# Fitting a helical minibinder to a DUF3313 protein

The target was a DUF3313 domain-containing protein from Gammaproteobacteria. Its binding site posed a problem of mixed chemistry: greasy and aromatic patches on a set of strands lay beside both acidic and basic side chains. A binder had to cover those patches while living with the neighboring charges, since a group that attracts one can repel the next.

Target sequence: MKKILLAMSVMAIASCSSAPPTIQEGPNAEITYDGLHAIDNSIFKLAWADPDIDFSKYDQIMAGGAFLEFRAVRKISSTQAMSTSGEFYIDEESRERLREEVSTIFREEMAKSTRFTMVEEPGPNVLIISGGLHDIVSNVPPEPVGRSNIYISSVGEITLLLEAADSMSGEVIFRAAERRIAERGSGQAMLSNTVSNWGEIRRLLQRWATTLREGLDSIPEA

Starting binder, a minibinder of 86 residues: MDEERLREFFRRLGEEVDEFYVRMLLDAIYQAIRGRADDISLEIVARNPPERVERIVRAAAEAFDDEEVLRLLREALEEARRRRRR

Computed backbone of the complex, before any changes:
């Protein structure tokens, strides 16, 4: 038996919220330009879904588009490391490492799904999942000039953007967005170093990957 | 949304694009002009060059035939143009 409420809860059940996710309905529903309805109490900060789609028919995932977009920050040499904005240029090595970390973390987490199988071709039961990181900001200054230790409470900020589409029609049926700060647990300033800074980035990415996988695993089977 | 309309939108846009990102940006613009944008949507719009926003809005206005969407997108274009002249 397929109920609107059951279909509405499929993409967002794995929430820490005390109230279940629900797709907004009625004349006051917040609707995207392409007709997706906002989800209250979603597992991502913002999420939207097609209220008429039966998500239970899907059991396979195909990778879609992916992107990383970095906030434009003027490149500062080590002699100019005195930025007042707290935003710092991200060099090419770090950008490439971030691409590898994102790809690895999400791929490995999706492989743990009990509900979905990764495939490389479209099909009637295949979702295309696209993901991107937007407005990527570093709070990590370049190597210090005149000081050996730098303390920071935040490593950076990143916006996650997600989209799911039916692989046969190409129609988008789910969209999500969430911005988070990669910071120490209490927000306390801590010694900046390469190992701990990347640890915070990986923890953030892992949290998002796990949220996505658990959300997918929570979709009832047909 | 008609798949033919979406294909026409991307054809008119004419740049090398990540279609997923452009759809995200288009919705962020839409929510912003409706006065319902949250901080994430506002940041998405604000972090794009005004000329990119203008191109996307123009392509959408030419490709889509939903009057409400078109009206809101035209309003966003006028607001973006005002911001650039300041």
């Amino acid at each position: 038996m397929k109920k609107i409420l059951l279909a509405m809860s499929v993409m967002a059940i794995a929430s820490c919220s005390s109230a279940p996710p629900t797709i907004q309905e009625g004349p006051n529903a917040e609707i995207t330009y392409d007709g997706l309805h906002a989800i209250d109490n979603s597992i991502f900060k913002l999420a939207w879904a097609d209220p008429d789609i039966d998500f239970s028919k899907y059991d396979q995932i195909m990778a879609g588009g992916a992107f990383l977009e970095f906030r434009a920050v003027r490149k500062i040499s080590s002699t100019q490391a005195m930025s007042t904005s707290g935003e710092f240029y991200i060099d090419e090595e770090s950008r490439e490492r971030l691409r590898e970390e994102v790809s690895t973390i999400f791929r490995e987490e999706m492989a743990k799904s009990t509900r979905f199988t990764m495939v490389e071709e479209p099909g009637p039961n295949v979702l295309i999942i696209s993901g991107g990181l937007h407005d990527i900001v570093s709070n990590v200054p370049p190597e210090p000039v005149g000081r050996s230790n730098i303390y920071i409470s935040s490593v950076g900020e990143i916006t996650l953007l997600l989209e799911a589409a039916d692989s046969m029609s190409g129609e988008v049926i789910f969209r999500a967005a969430e911005r988070r700060i990669a910071e120490r647990g209490s927000g306390q300033a801590m010694l900046s170093n390469t190992v701990s800074n990347w640890g915070e980035i990986r923890r953030l990415l892992q949290r998002w990957a796990t949220t996505l996988r658990e959300g997918l695993d929570s979709i009832p089977e047909a | 949304m008609d798949e033919e309309r979406l294909r026409e939108f991307f054809r008119r846009l004419g740049e090398e694009v990540d279609e997923f990102y452009v759809r995200m940006l288009l919705d962020a613009i839409y929510q912003a002009i409706r006065g319902r944008a949250d901080d994430i949507s506002l940041e998405i719009v604000a972090r794009n060059p005004p000329e990119r926003v203008e191109r996307i809005v123009r392509a959408a206005a030419e490709a889509f035939d939903d009057e409400e969407v078109l009206r809101l997108l035209r309003e966003a274009l006028e607001e973006a143009r005002r911001r650039r002249r300041r």

All structures and binding outcomes described here were computed, not measured.

In the starting model, the binder's second helix laid F20, Y21 and M24 across the target's strands and ran on past a target loop bearing Y33. The third helix reached the strands through I40, I44 and R47. Each variant was made from the running best and compared with it; swap positions always refer to the binder.

## The Y33 loop and the edges of the strands

The first variant swapped L to N at position 26 and D to F at position 38. Predicted binding was much weaker. Binder L26 had rested against target Y33, and binder D38 against target L46. The variant could not be placed with confidence, so its contacts were unknown. A polar amide may have been a poor substitute for leucine beside an aromatic ring, though the bulky phenylalanine could also have been responsible.

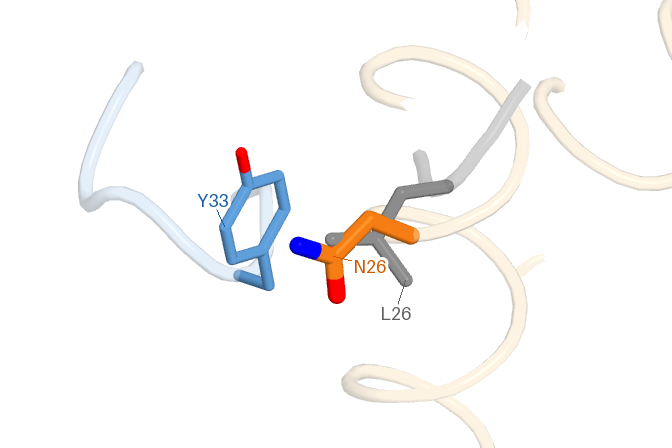
The swap of L to N at position 26 near target Y33, with the old side chain gray, the new one orange and the target's residues blue. The close-ups each come from a single predicted structure, whose polar contacts are dashed; only those that persist from model to model count as bonds in the text.

Next, Y to V at position 30 was paired with R to K at position 47, a combination predicted to weaken binding. Binder Y30 had covered target T32 and Y33, while binder R47 had formed a salt bridge with target D135, close to the like charge of R71. No reliable complex emerged. Valine has less reach than tyrosine, and lysine keeps arginine's charge but lacks its flat, hydrogen-bonding head.

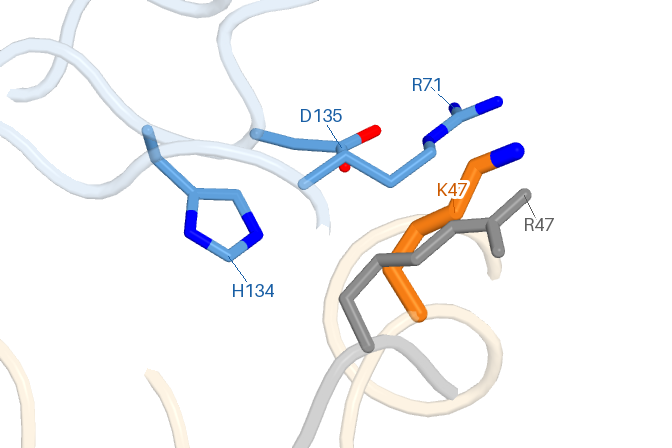
The swap of R to K at position 47, with target R71, H134 and D135.

A related variant combined Y to L at position 30 with R to K at position 47. It was inferior by the score, and its placement was again uncertain. Leucine's extra length over valine did not recover the starting result. Because both variants carried the lysine, neither showed whether losing the tyrosine was itself costly.

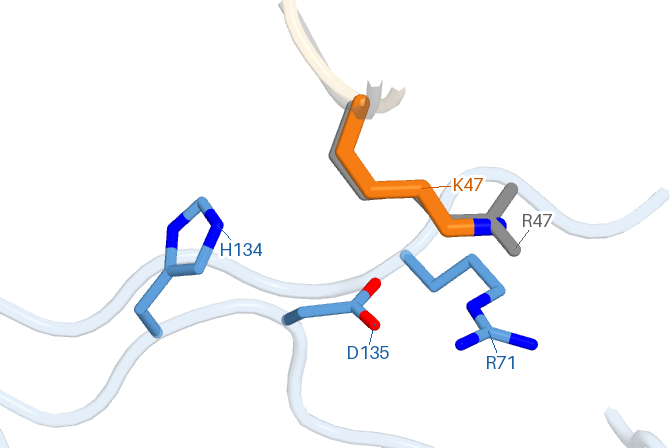
The swap of R to K at position 47 in the leucine variant, beside target R71, H134 and D135.

Swapping L to Y at position 6, R to E at position 23 and R to L at position 36 gave weaker predicted binding. Binder L6 and R36 had only grazed the target, but binder R23 had formed a salt bridge with target E163 and leaned on V172. Reversing that charge would set acid against acid, a plausible cost, although there was no dependable model in which to check it.

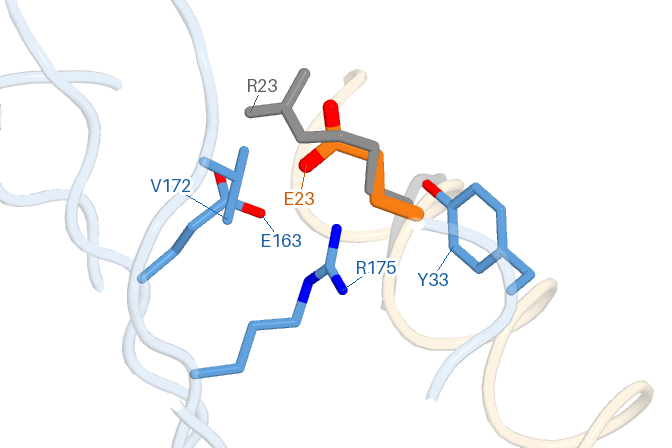
The swap of R to E at position 23, with target Y33, E163, V172 and R175.

With E to Y at position 3 and I to W at position 40, the design was inferior by the score. Binder E3 had been peripheral, whereas binder I40 had sat against target L46, A177, E178 and R179. Tryptophan may have been too large for that spot, but the new arrangement was unresolved.

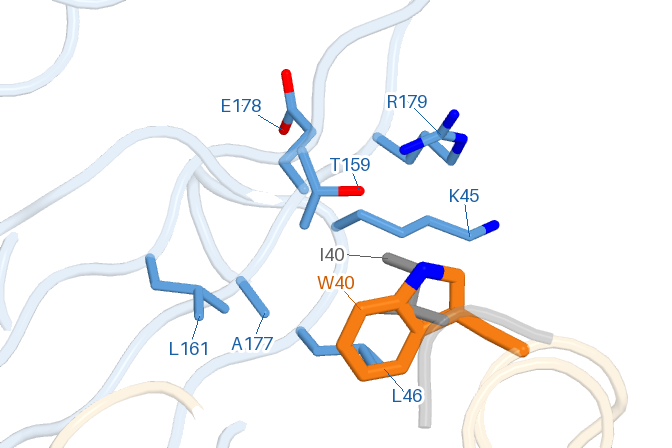
The swap of I to W at position 40 among target K45, L46, A177, E178 and R179.

The following variant carried D to H at position 27 and S to D at position 41. Predicted binding was much stronger, and it became the running best. Binder D27 had hydrogen-bonded to the backbone of target Y33, but lay near the like charge of target D34. Histidine removed that repulsion, kept touching T32 and Y33, and extended to W48 and R175, hydrogen-bonding to the latter. Position 41 made no lasting contact before or after, so the histidine was the likelier contributor, though it was not tested alone.

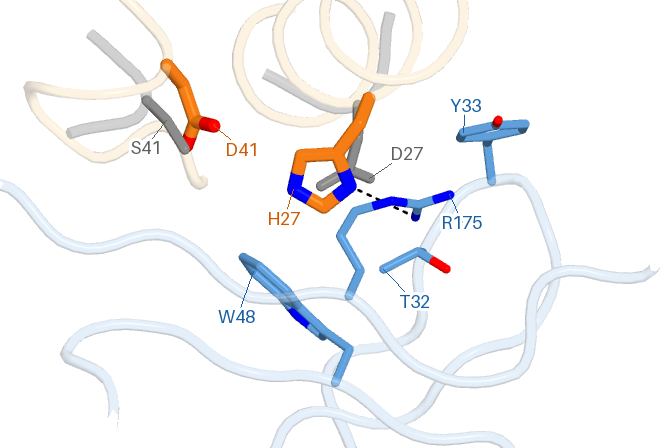
The swaps of D to H at position 27 and S to D at position 41, with target T32, Y33, W48 and R175.

## The strand face around F67 and H134

With H27 and D41 carried forward, Y to I at position 21 and R to Q at position 47 were predicted to weaken binding greatly. Binder I21 still met target F67 but no longer reached H134. In the running best, binder R47 had touched target R71 and H134, hydrogen-bonded to the F70 backbone and paired with D135. Glutamine merely lay against D135. Both positions thus let go of H134, and thinner coverage of this edge may explain the loss.

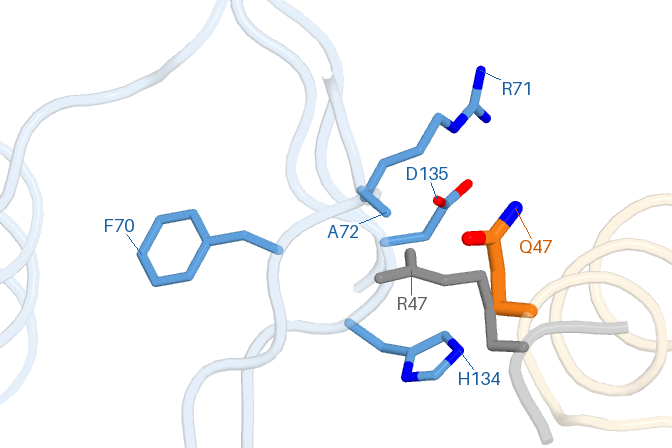
The swap of R to Q at position 47, with target F70, R71, H134 and D135.

Another variant swapped L to Q at position 6 and F to L at position 20, and was far inferior by the score. Binder position 6 lost only a glancing touch on target Y33. Binder F20 had spread over target G65, F67, S130, G131 and L161 through E163, and leucine gave up G65, L161 and L162. Glycines leave a strand's backbone exposed, forming a shallow floor that a flat ring probably covered better than a branched chain.

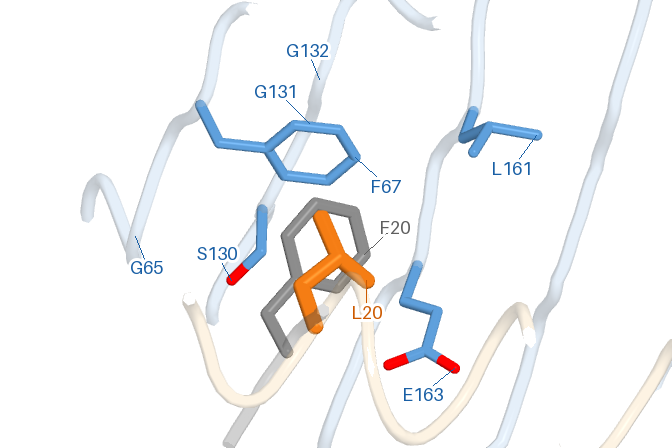
The swap of F to L at position 20 over target G65, F67, S130, G131, L161 and E163.

Predicted binding was also much weaker for Y to D at position 21 together with R to Q at position 23. No trustworthy complex was obtained. Glutamine could not reproduce binder R23's salt bridge to target E163, and the short aspartate offered little surface to target F67. Either could have mattered.

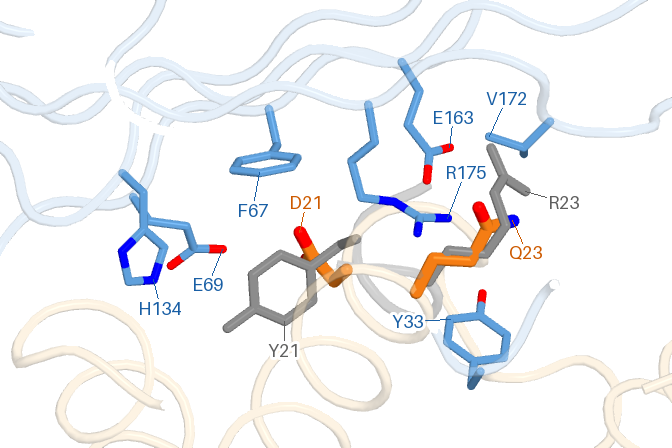
The swaps of R to Q at position 23 and Y to D at position 21, laid onto the earlier design's pose, with target F67, E69, H134, E163 and R175.

Then came Y to E at position 21 and R to Y at position 47. This variant was superior by the score and became the running best. Binder E21 retained target F67, but lost H134 and sat near the like charge of E69, hardly an obvious gain. Binder Y47 gave up the D135 salt bridge, kept H134 and the hydrogen bond to the F70 backbone, and rested on E69 and F70. An uncharged ring may have suited this patch of mixed charges, though the swaps were not separated.

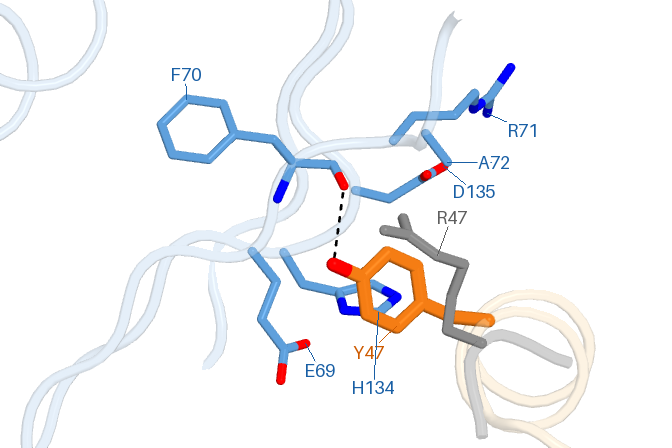
The swap of R to Y at position 47, with target E69, F70, R71, H134 and D135.

On that background, V to T at position 22, Q to W at position 31 and Y to R at position 47 made predicted binding much weaker. Binder position 22 stayed off the interface, and the tryptophan traded target W48 for E30, I31 and T32. The restored arginine regained its bridge to target D135, but lay near the positive R71 and lost E69, F70 and H134. That fitted a preference for tyrosine here, without isolating it.

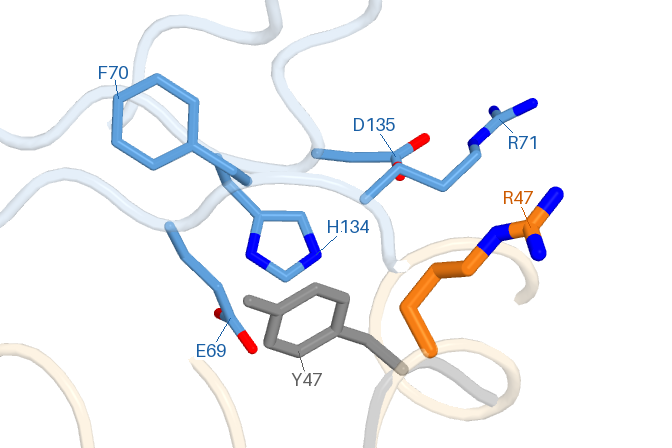
The swap of Y to R at position 47, with target E69, F70, R71, H134 and D135.

## From the central strands to the flanking loops

Swapping M to Q at position 24 and H to N at position 27 was predicted to weaken binding. Binder Q24 kept target L161 and hydrogen-bonded to E163, but left R175. Binder N27 held target T32 and Y33 while losing W48 and the hydrogen bond to R175. The two amides apparently covered this stretch less well than methionine and a ring, despite the new hydrogen bond.

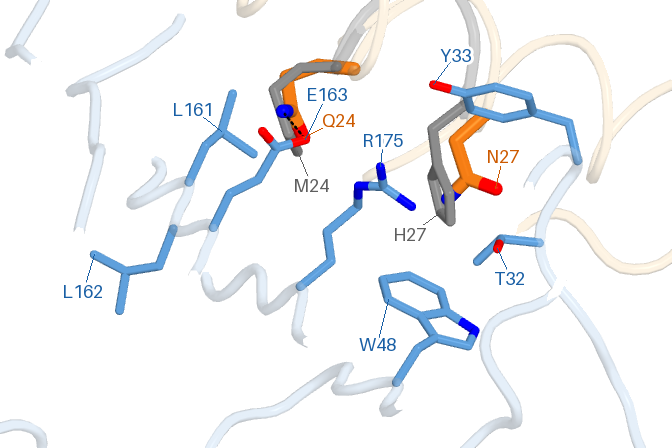
The swaps of H to N at position 27 and M to Q at position 24, with target T32, Y33, W48, L161, E163 and R175.

The variant with F to I at position 20 and R to L at position 36 was far inferior by the score. Like leucine before it, binder I20 missed target G65 and L162. Binder L36 stayed against target E30 but lost arginine's hydrogen bond to the I31 backbone. Both replacements of F20 had come with large losses, which suggested that the ring mattered, although each had a companion swap.

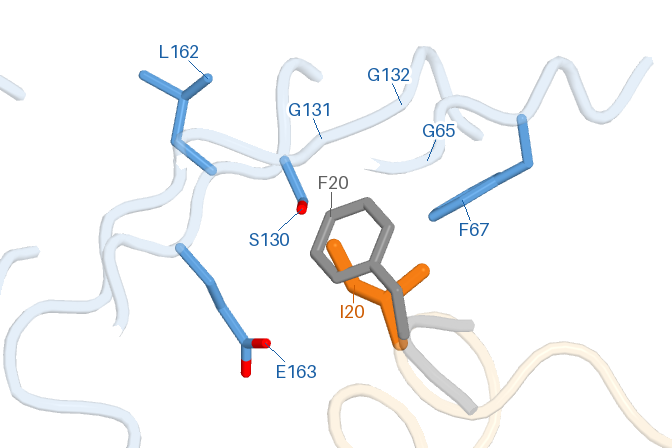
The swap of F to I at position 20 over target G65, F67, S130, G131, L162 and E163.

For E to V at position 21, Q to A at position 31 and E to R at position 43, predicted binding was much weaker. Binder V21 still touched target F67, while binder A31 lost W48. Binder R43 turned a repulsion from target D135 into a salt bridge, but brought its charge near R71 and R179. Those neighbors may have cancelled the benefit.

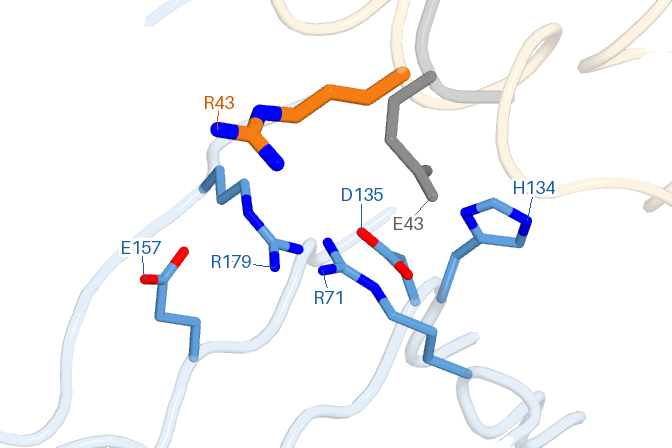
The swap of E to R at position 43, with target R71, D135 and R179.

A further variant swapped G to A at position 14, Q to W at position 31 and E to D at position 43. It was predicted to strengthen binding and became the running best. Binder A14, which also favors a helix more than glycine does, now met target Y33, as did binder R7 and F10, while H27 moved off it. Binder W31 left target W48 to cover E30, I31 and T32. The shorter D43 no longer crowded target D135 and only brushed H134. W31 had also appeared in a losing variant, so the gain could be assigned only to the combination.

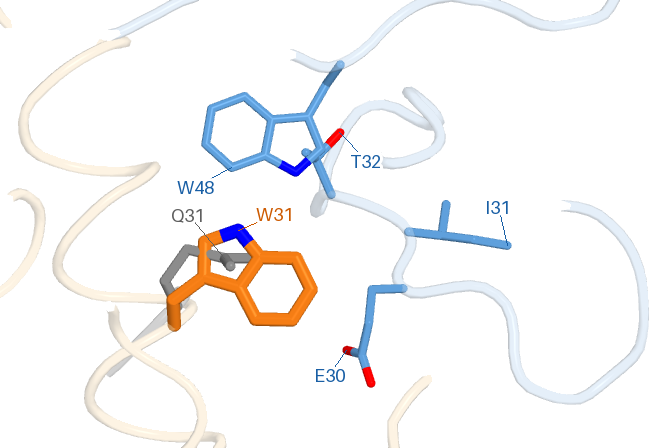
The swap of Q to W at position 31, with target E30, I31, T32 and W48.

## The whole interface

That last variant was the best overall, carrying A14, E21, H27, W31, D41, D43 and Y47. Its predicted binding was much stronger than the starting design's, and its interface was modelled with confidence.

Final binder: MDEERLREFFRRLAEEVDEFEVRMLLHAIYWAIRGRADDIDLDIVAYNPPERVERIVRAAAEAFDDEEVLRLLREALEEARRRRRR

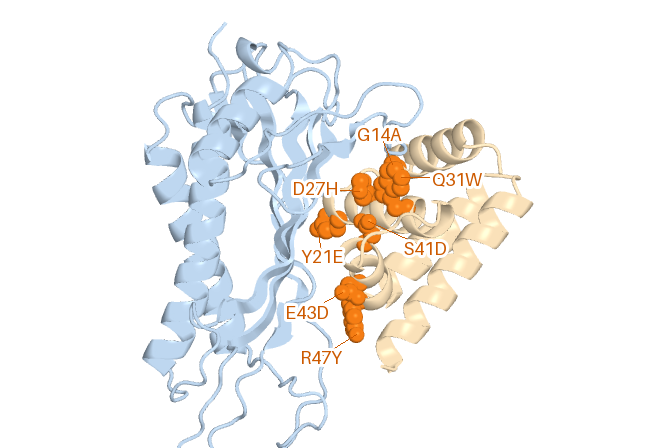
The whole final complex, with the target pale blue, the binder pale orange and the side chains that differ from the start as orange spheres.

The predictions favored a flat aromatic ring at binder position 20, over target F67, S130 and G131, and methionine at 24 against L161. They favored arginine at 23 to pair with target E163, histidine at 27 to reach W48 and R175, and a compact hydrophobic residue at 40 near L46 and A177. Around the target's Y33 loop, the best model placed mostly nonpolar surface from binder F10, A14, L26, Y30 and W31. At the opposite edge it used tyrosine at 47, which finally rested on target R71 and D135.

The predictions argued against aliphatic replacements at binder position 20, removing the positive charge at 23, and amides at 24 and 27. They also cautioned against chasing a salt bridge to target D135 with an arginine that lands beside R71 or R179. Since every variant combined swaps, these preferences remained inferences about individual positions.